The target is an acyl carrier protein from Mycoplasmatota.

Target sequence: MKKLIYDKLRSFTNKSFKDDDDIYSIGIDSLDFVELITDVEEKYKIEITDEELLKVKTVKDVVDLIESKLQK

Starting nanobody, numbered sequentially along the chain: QVQLQESGGGLVQAGGSLRLSCAASGRTESIWKIGWFRQAPGKEREFVATIFWIFGNTYYTDSVKGRFTISRDNAKNTVYLQMNSLKPDDTAVYYCAASPSIRADYNRPSGYAYWGQGTQVTVSS

Co-folded model of the target and the binder:
């Protein structure tokens, strides 16, 4: 999962980033972020709410949120 | 839940500048984006500009690109619309709007749940 998310984020930005980086500062915009979330929701048939997304701050937070949805 | 108050409207000569403010209060922590719309008499409300609160990226309707700048002051929960090189066609009531959805359309009124009462901008020739 982490590799897939990192590969998708790298398609949006040329900046390097790691787990503890602020995801809002790695060079992606709101539409890139929505694309990532929507693609993951469709591929893995999960639902992530806008409220859950408000709690995301780091790159790791996105990975952890997605993985938490898959462990049902 | 969220209240929006516009200010800064008024009468200005063509070619002049004006800055609108939108102060947000209430449950502002739930807001993903804030935008400006405008409505001239007898016309539909049209998109002007939006800013995504956390990301900071902005979008503008074509007719205002290069002339208008949307910005935010996080400390004051306030969004600004700096309007330069104003034209008579910019005359309208300007509305501030906020959305708790990152996914709702940023350029349509239906994408926004909270609205201010509007501020009049009049550009004289």
């Amino acid at each position: 999962m982490k590799k897939l998310i990192y590969d998708k984020l790298r398609s949006f930005t040329n900046k390097s980033f790691k787990d503890d980086d602020d995801i809002y500062s790695i060079g992606i915009d709101s539409l890139d972020f929505v694309e990532l979330i929507t693609d993951v929701e469709e591929k893995y048939k999960i639902e992530i709410t806008d409220e859950e997304l408000l709690k995301v701050k780091t790159v790791k937070d996105v990975v952890d949120l997605i993985e938490s949805k898959l462990q049902k | 839940q969220v209240q929006l108050q516009e200010s800064g409207g008024g009468l200005v000569q063509a070619g002049g500048s004006l800055r609108l403010s939108c102060a947000a209060s209430g449950r502002t922590e739930s807001i993903w984006k804030i935008g400006w719309f405008r409505q001239a008499p007898g016309k539909e409300r049209e998109f002007v500009a939006t800013i995504f609160w956390i990301f900071g990226n902005t979008y503008y309707t074509d007719s205002v690109k290069g002339r208008f700048t949307i910005s935010r002051d996080n400390a004051k929960n306030t969004v600004y619309l700096q309007m330069n090189s104003l034209k008579p066609d910019d005359t309208a009531v300007y509305y501030c709007a906020a959305s708790p959805s990152i996914r709702a359309d940023y350029n349509r009124p239906s994408g926004y749940a909270y609205w201010g009462q509007g501020t009049q901008v009049t550009v004289s020739s």

All structures and effects described here are computed predictions, not experimental measurements.

Problem: What happens to binding when the nanobody's CDR2 takes the mutation F52Y?

Solution: It likely stays put. The binder's F52 rests against target S30, and tyrosine does the same, with no new partner for its hydroxyl. The starting design remains the parent, the best design so far, from which each candidate is made.

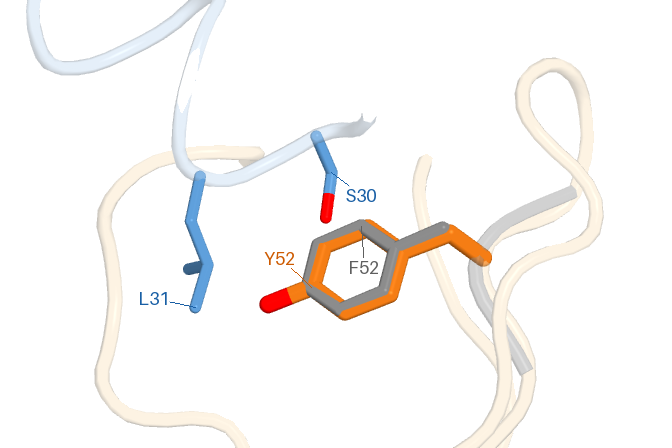
F52Y beside target S30 and L31, with the old side chain in gray, the new one in orange and target residues in blue. Throughout, dashed lines are the polar contacts of just the one model drawn; the text counts only contacts that most of the models share.

Problem: Assume N57L is introduced in CDR2. Is binding predicted to drop?

Solution: Yes, it is predicted to drop sharply. The binder's N57 lies against target D29 and hydrogen-bonds to target S30. Leucine is similar in size but cannot form that bond, a plausible reason for the loss, although this candidate has no reliable modelled complex to inspect. The parent is kept.

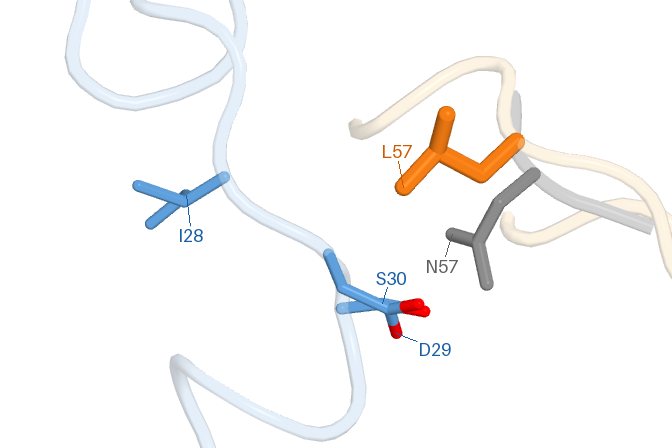
N57L with target I28, D29 and S30.

Problem: Does N57D compromise recognition of the target?

Solution: No, predicted recognition improves. Aspartate keeps the hydrogen bond to target S30, adds one to its backbone and nestles against the residue, despite the like charge of target D29 nearby. S30 lies at the start of a helix, where exposed backbone NH groups often welcome a carboxylate, and this may outweigh the repulsion. The candidate becomes the parent.

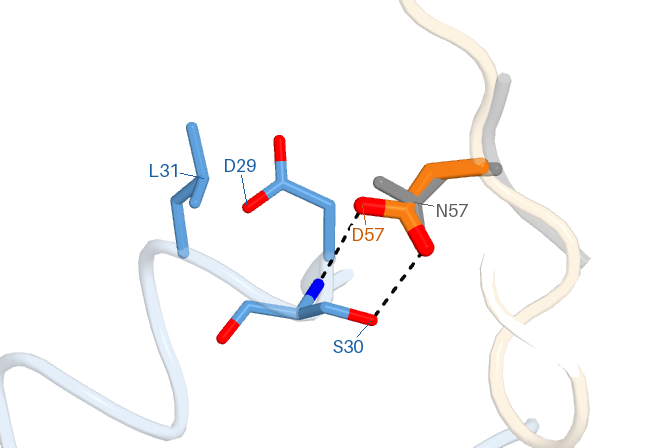
N57D with target D29, S30 and L31.

Problem: What happens to binding in the N107G variant, altered in CDR3?

Solution: It likely stays where it is. Neither asparagine nor glycine makes lasting contact with the target from this position, so there is little to gain or lose. The mutation is not carried forward.

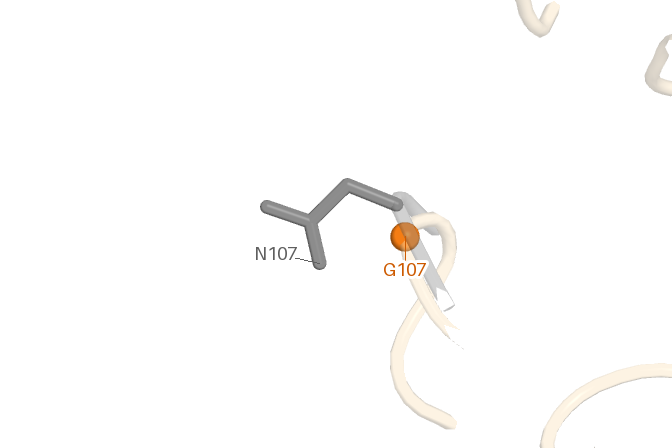
N107G, with no target residue close enough to be drawn.

Problem: Assume the binder takes S30L in CDR1 together with F52Y. Is binding predicted to drop?

Solution: No, it is predicted to stay level. The binder's residue 30 only grazes target L54, whether it is serine or leucine, and Y52 again meets target S30 as phenylalanine does. A more hydrophobic side chain seems to offer little when it hardly reaches the target. The parent is unchanged.

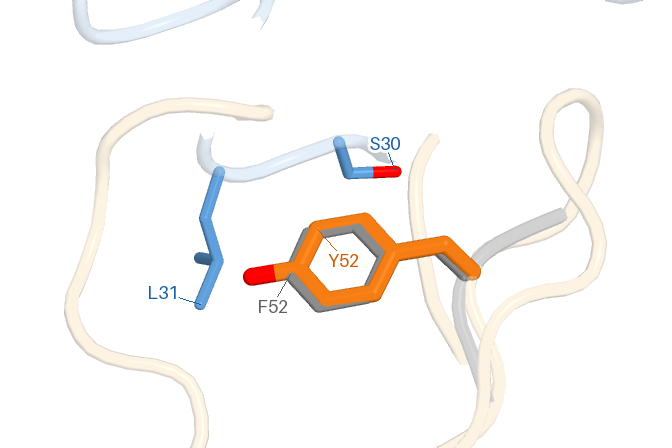
F52Y with target S30 and L31.

Problem: Do S101V and R103D, both in CDR3, compromise recognition of the target?

Solution: No, predicted recognition is about the same. The binder's S101 gives up its hydrogen bond to target D50. Replacing R103 removes salt bridges to target E41 and D50 and a hydrogen bond to the backbone of target I48, leaving an aspartate that just brushes target V34.

Neighboring binder residues shift as well: W32 trades target L53 and L54 for S30, while I102 leaves target F33 and picks up D50 and L53. This repacking may compensate, or the polar links may be worth less than they appear. Neither mutation is kept.

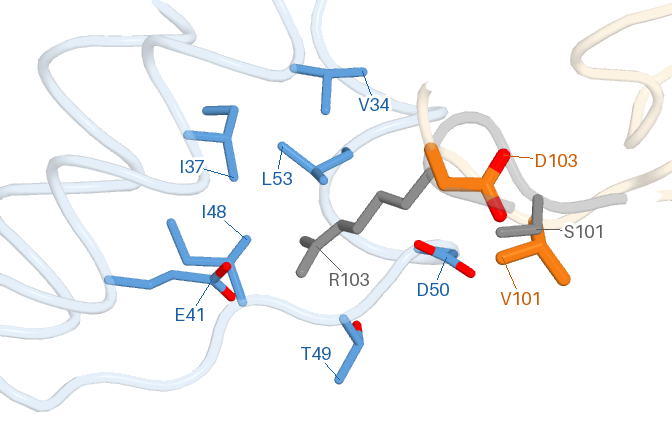
R103D and S101V with target V34, I37, E41, I48, T49, D50 and L53.

Problem: What happens to binding when CDR2 takes both F52V and F55S?

Solution: It likely falls steeply. In the parent, the binder's F52 touches target S30, while F55 spreads across target I23, Y24, I28, D29, S30 and F33. The candidate cannot be placed on the target with confidence. Losing the broad cover of F55 is a reasonable suspect, but both rings go at once, so their shares cannot be separated. The parent stays.

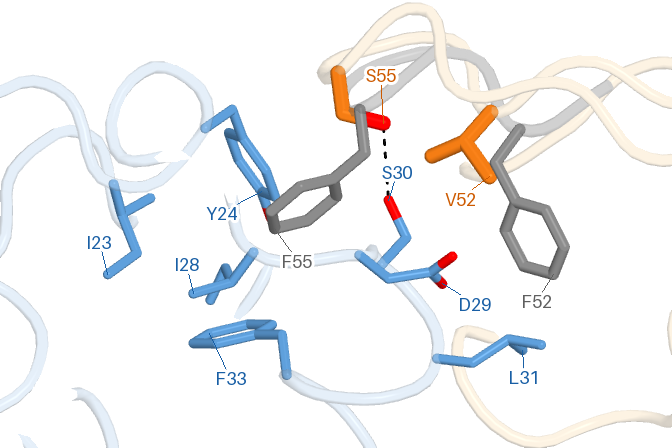
F55S and F52V with target I23, Y24, I28, D29, S30, L31 and F33.

Problem: Assume D57N is combined with I102R in CDR3. Is binding predicted to drop?

Solution: Yes, a large drop is predicted. D57N undoes the earlier gain at target S30, and I102R puts a long, charged side chain where isoleucine lies against the hydrophobic target residues F33 and V34. Either could contribute, and no dependable structure emerges to show what happens. Both are discarded.

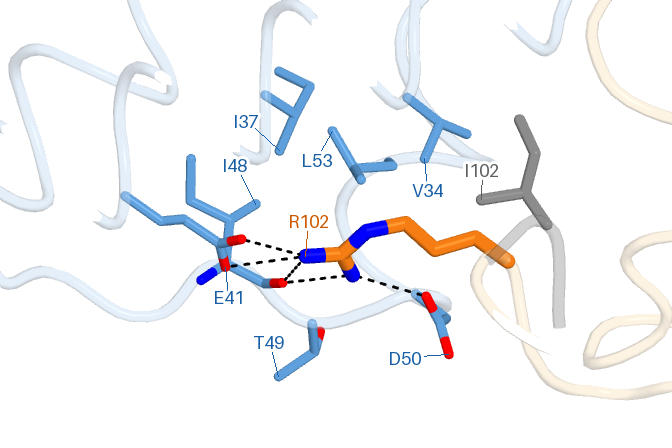
I102R with target V34, I37, E41, I48, T49, D50 and L53.

Problem: Do W32R in CDR1 and D57L compromise recognition of the target?

Solution: Yes, predicted recognition is severely compromised. The parent's W32 leans on target L53 and L54, and its D57 hydrogen-bonds to target S30. Where the candidate would sit is uncertain. Leucine at 57 is already very unfavorable on its own in the starting design, so this result says little about arginine at 32. The parent is retained.

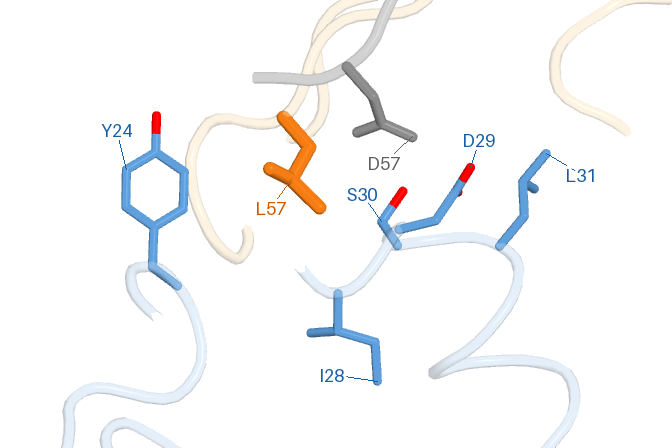
D57L with target Y24, D29, S30 and L31.

Problem: What happens to binding in the variant carrying F52Y and I54Y in CDR2?

Solution: It likely goes up by a wide margin. The binder's I54 touches only target Y24, whereas tyrosine keeps that contact and also reaches target L54. Y52 stays against target S30. Since F52Y makes little difference in earlier candidates, the longer reach at 54 is the likelier explanation, although I54Y is not tested alone. Both mutations join N57D in the new parent.

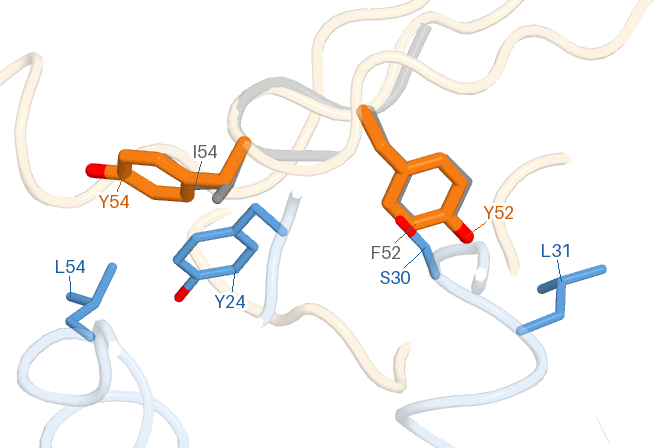
I54Y and F52Y with target Y24, S30, L31 and L54.

Problem: Assume I102R is introduced by itself. Is binding predicted to drop?

Solution: Yes, it is predicted to drop a long way. The binder's new arginine loses target F33 but keeps V34 and the backbone hydrogen bond to D50. It also lies against target D50 and L53, forms salt bridges with E41 and D50, and hydrogen-bonds to the backbone of I48.

These gains come at its neighbors' expense. The binder's R103 loses target V34 and I48, and S101 loses its bond to target D50, although W32 picks up target F33 and D50. The arginine appears to compete for partners that are already served while giving up a good hydrophobic fit. The parent keeps I102.

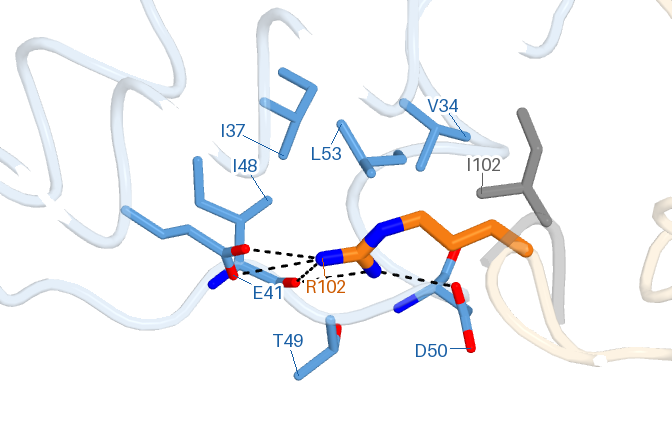
I102R with target V34, I37, E41, I48, T49, D50 and L53.

Problem: Does Y59D in CDR2 compromise recognition of the target?

Solution: Yes, predicted recognition is weaker. The binder's Y59 covers target L31, while the short, charged aspartate makes no stable contact. New contacts from binder W32 to target Y24 and from binder I102 to target S30 do not make up the difference. Uncovering the leucine is the probable cost, and Y59 stays.

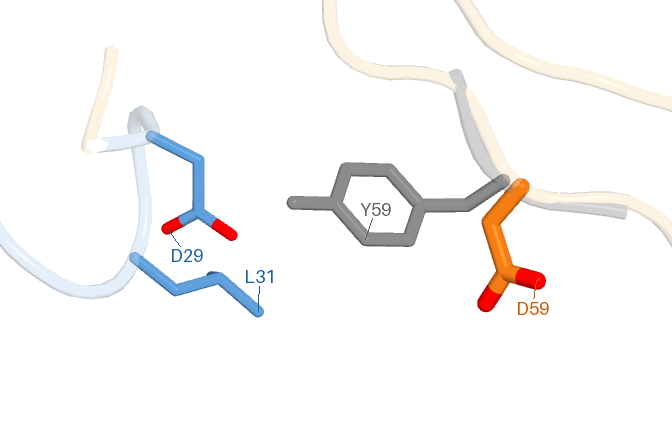
Y59D with target D29 and L31.

Problem: What happens to binding with D57N as the only mutation?

Solution: It likely goes down. Asparagine preserves the hydrogen bonds to target S30 and its backbone and removes the like-charge pairing with target D29, though it sits less snugly against S30. Binder W32 and I102 again gain target Y24 and S30, respectively. These contacts do not clearly explain the loss, but it fits the idea that a charged acceptor suits the start of this helix better than a neutral one. D57 is retained.

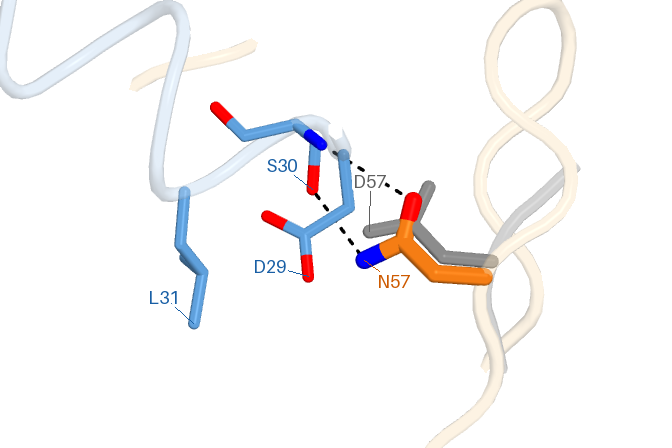
D57N with target D29, S30 and L31.

Problem: Assume Y54F and D57I are introduced together. Is binding predicted to drop?

Solution: Yes, it is predicted to drop heavily. The binder's F54 still spans target Y24 and L54, and W32 gains target Y24. Isoleucine at 57 touches target D29 but loses all hydrogen bonding to target S30. The resemblance to the leucine results points toward position 57, though a role for the missing tyrosine hydroxyl cannot be excluded. Neither mutation is adopted.

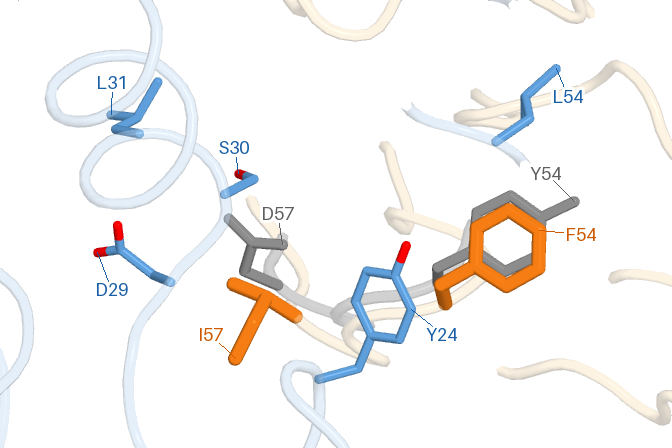
D57I and Y54F with target Y24, D29, S30, L31 and L54.

Problem: Do Y54L and I102L compromise recognition of the target?

Solution: Yes, recognition is predicted to suffer. Leucine at binder position 54 holds on to target Y24 but no longer reaches target L54. Leucine at 102 reproduces the contacts of isoleucine with target F33, V34 and the D50 residue that its backbone bonds to. The shorter reach at 54 is the visible difference and a plausible cause, but the two mutations are not separated. The parent stands.

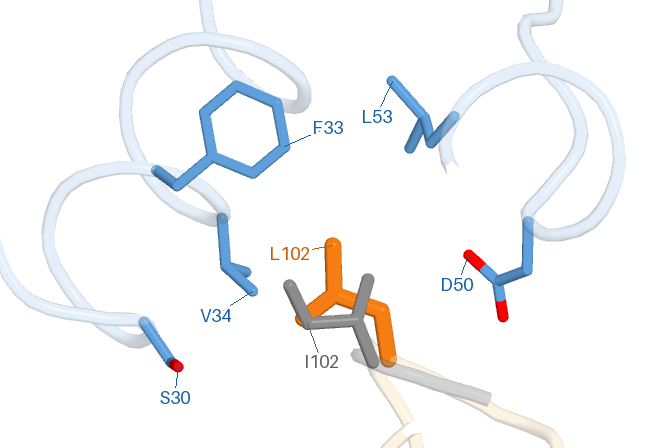
I102L with target S30, F33, V34, D50 and L53.

Problem: What happens to binding when the binder takes E29D in CDR1 and Y54R?

Solution: It likely changes little. Either acid at binder position 29 only skims target L54. Arginine at 54 spans target Y24 and L54, as tyrosine does, and adds a hydrogen bond to the backbone of target L54. This suggests that reach matters more here than an aromatic ring. With no clear gain, the parent is kept.

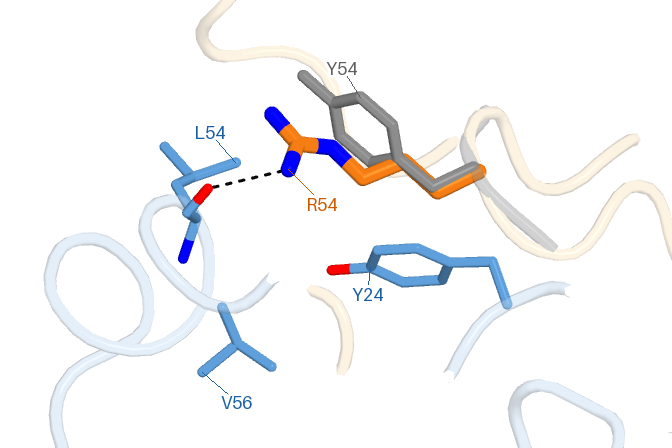
Y54R with target Y24, L54 and V56.

The best design overall carries F52Y, I54Y and N57D. It is predicted to bind far better than the starting nanobody, and its modelled interface is moderately confident.

Final sequence: QVQLQESGGGLVQAGGSLRLSCAASGRTESIWKIGWFRQAPGKEREFVATIYWYFGDTYYTDSVKGRFTISRDNAKNTVYLQMNSLKPDDTAVYYCAASPSIRADYNRPSGYAYWGQGTQVTVSS

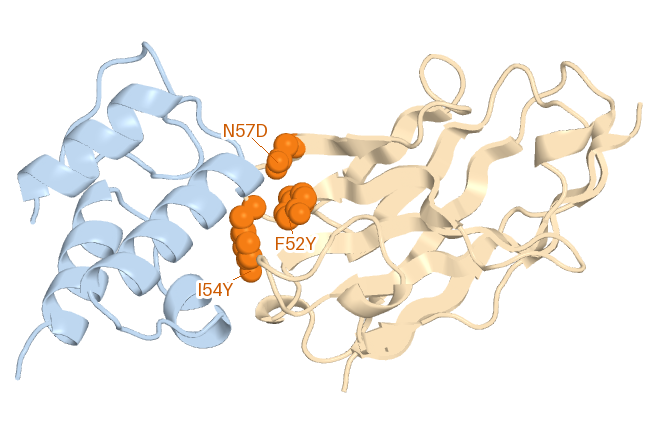
The whole final complex, with the target in pale blue, the binder in pale orange and the side chains that differ from the start as orange spheres.

The predictions favor a binder that pairs a polar anchor at target S30 with broad cover of the hydrophobic surface nearby. At binder position 57 they favor a small hydrogen-bond acceptor, aspartate over asparagine, despite the neighboring target D29. At 54 they favor a side chain long enough to bridge target Y24 and L54, such as tyrosine or apparently arginine. They also favor keeping Y59 over target L31 and a hydrophobic residue such as I102 against target F33 and V34.

The binder's F55, on the patch from target Y24 to F33, and W32, on target L53 and L54, look worth preserving, though each is changed only alongside another mutation. Position 52 accepts phenylalanine or tyrosine. Binder positions 29, 30 and 107 seem to matter little, and the polar links from S101 and R103 to the acidic side of the target can be lost together at little predicted cost.

The predictions argue against aliphatic residues at 57, arginine at 102 and aspartate at 59, as well as shrinking the rings at 52 and 55 together. On this target, an added salt bridge is not expected to help if it disrupts the packing around it.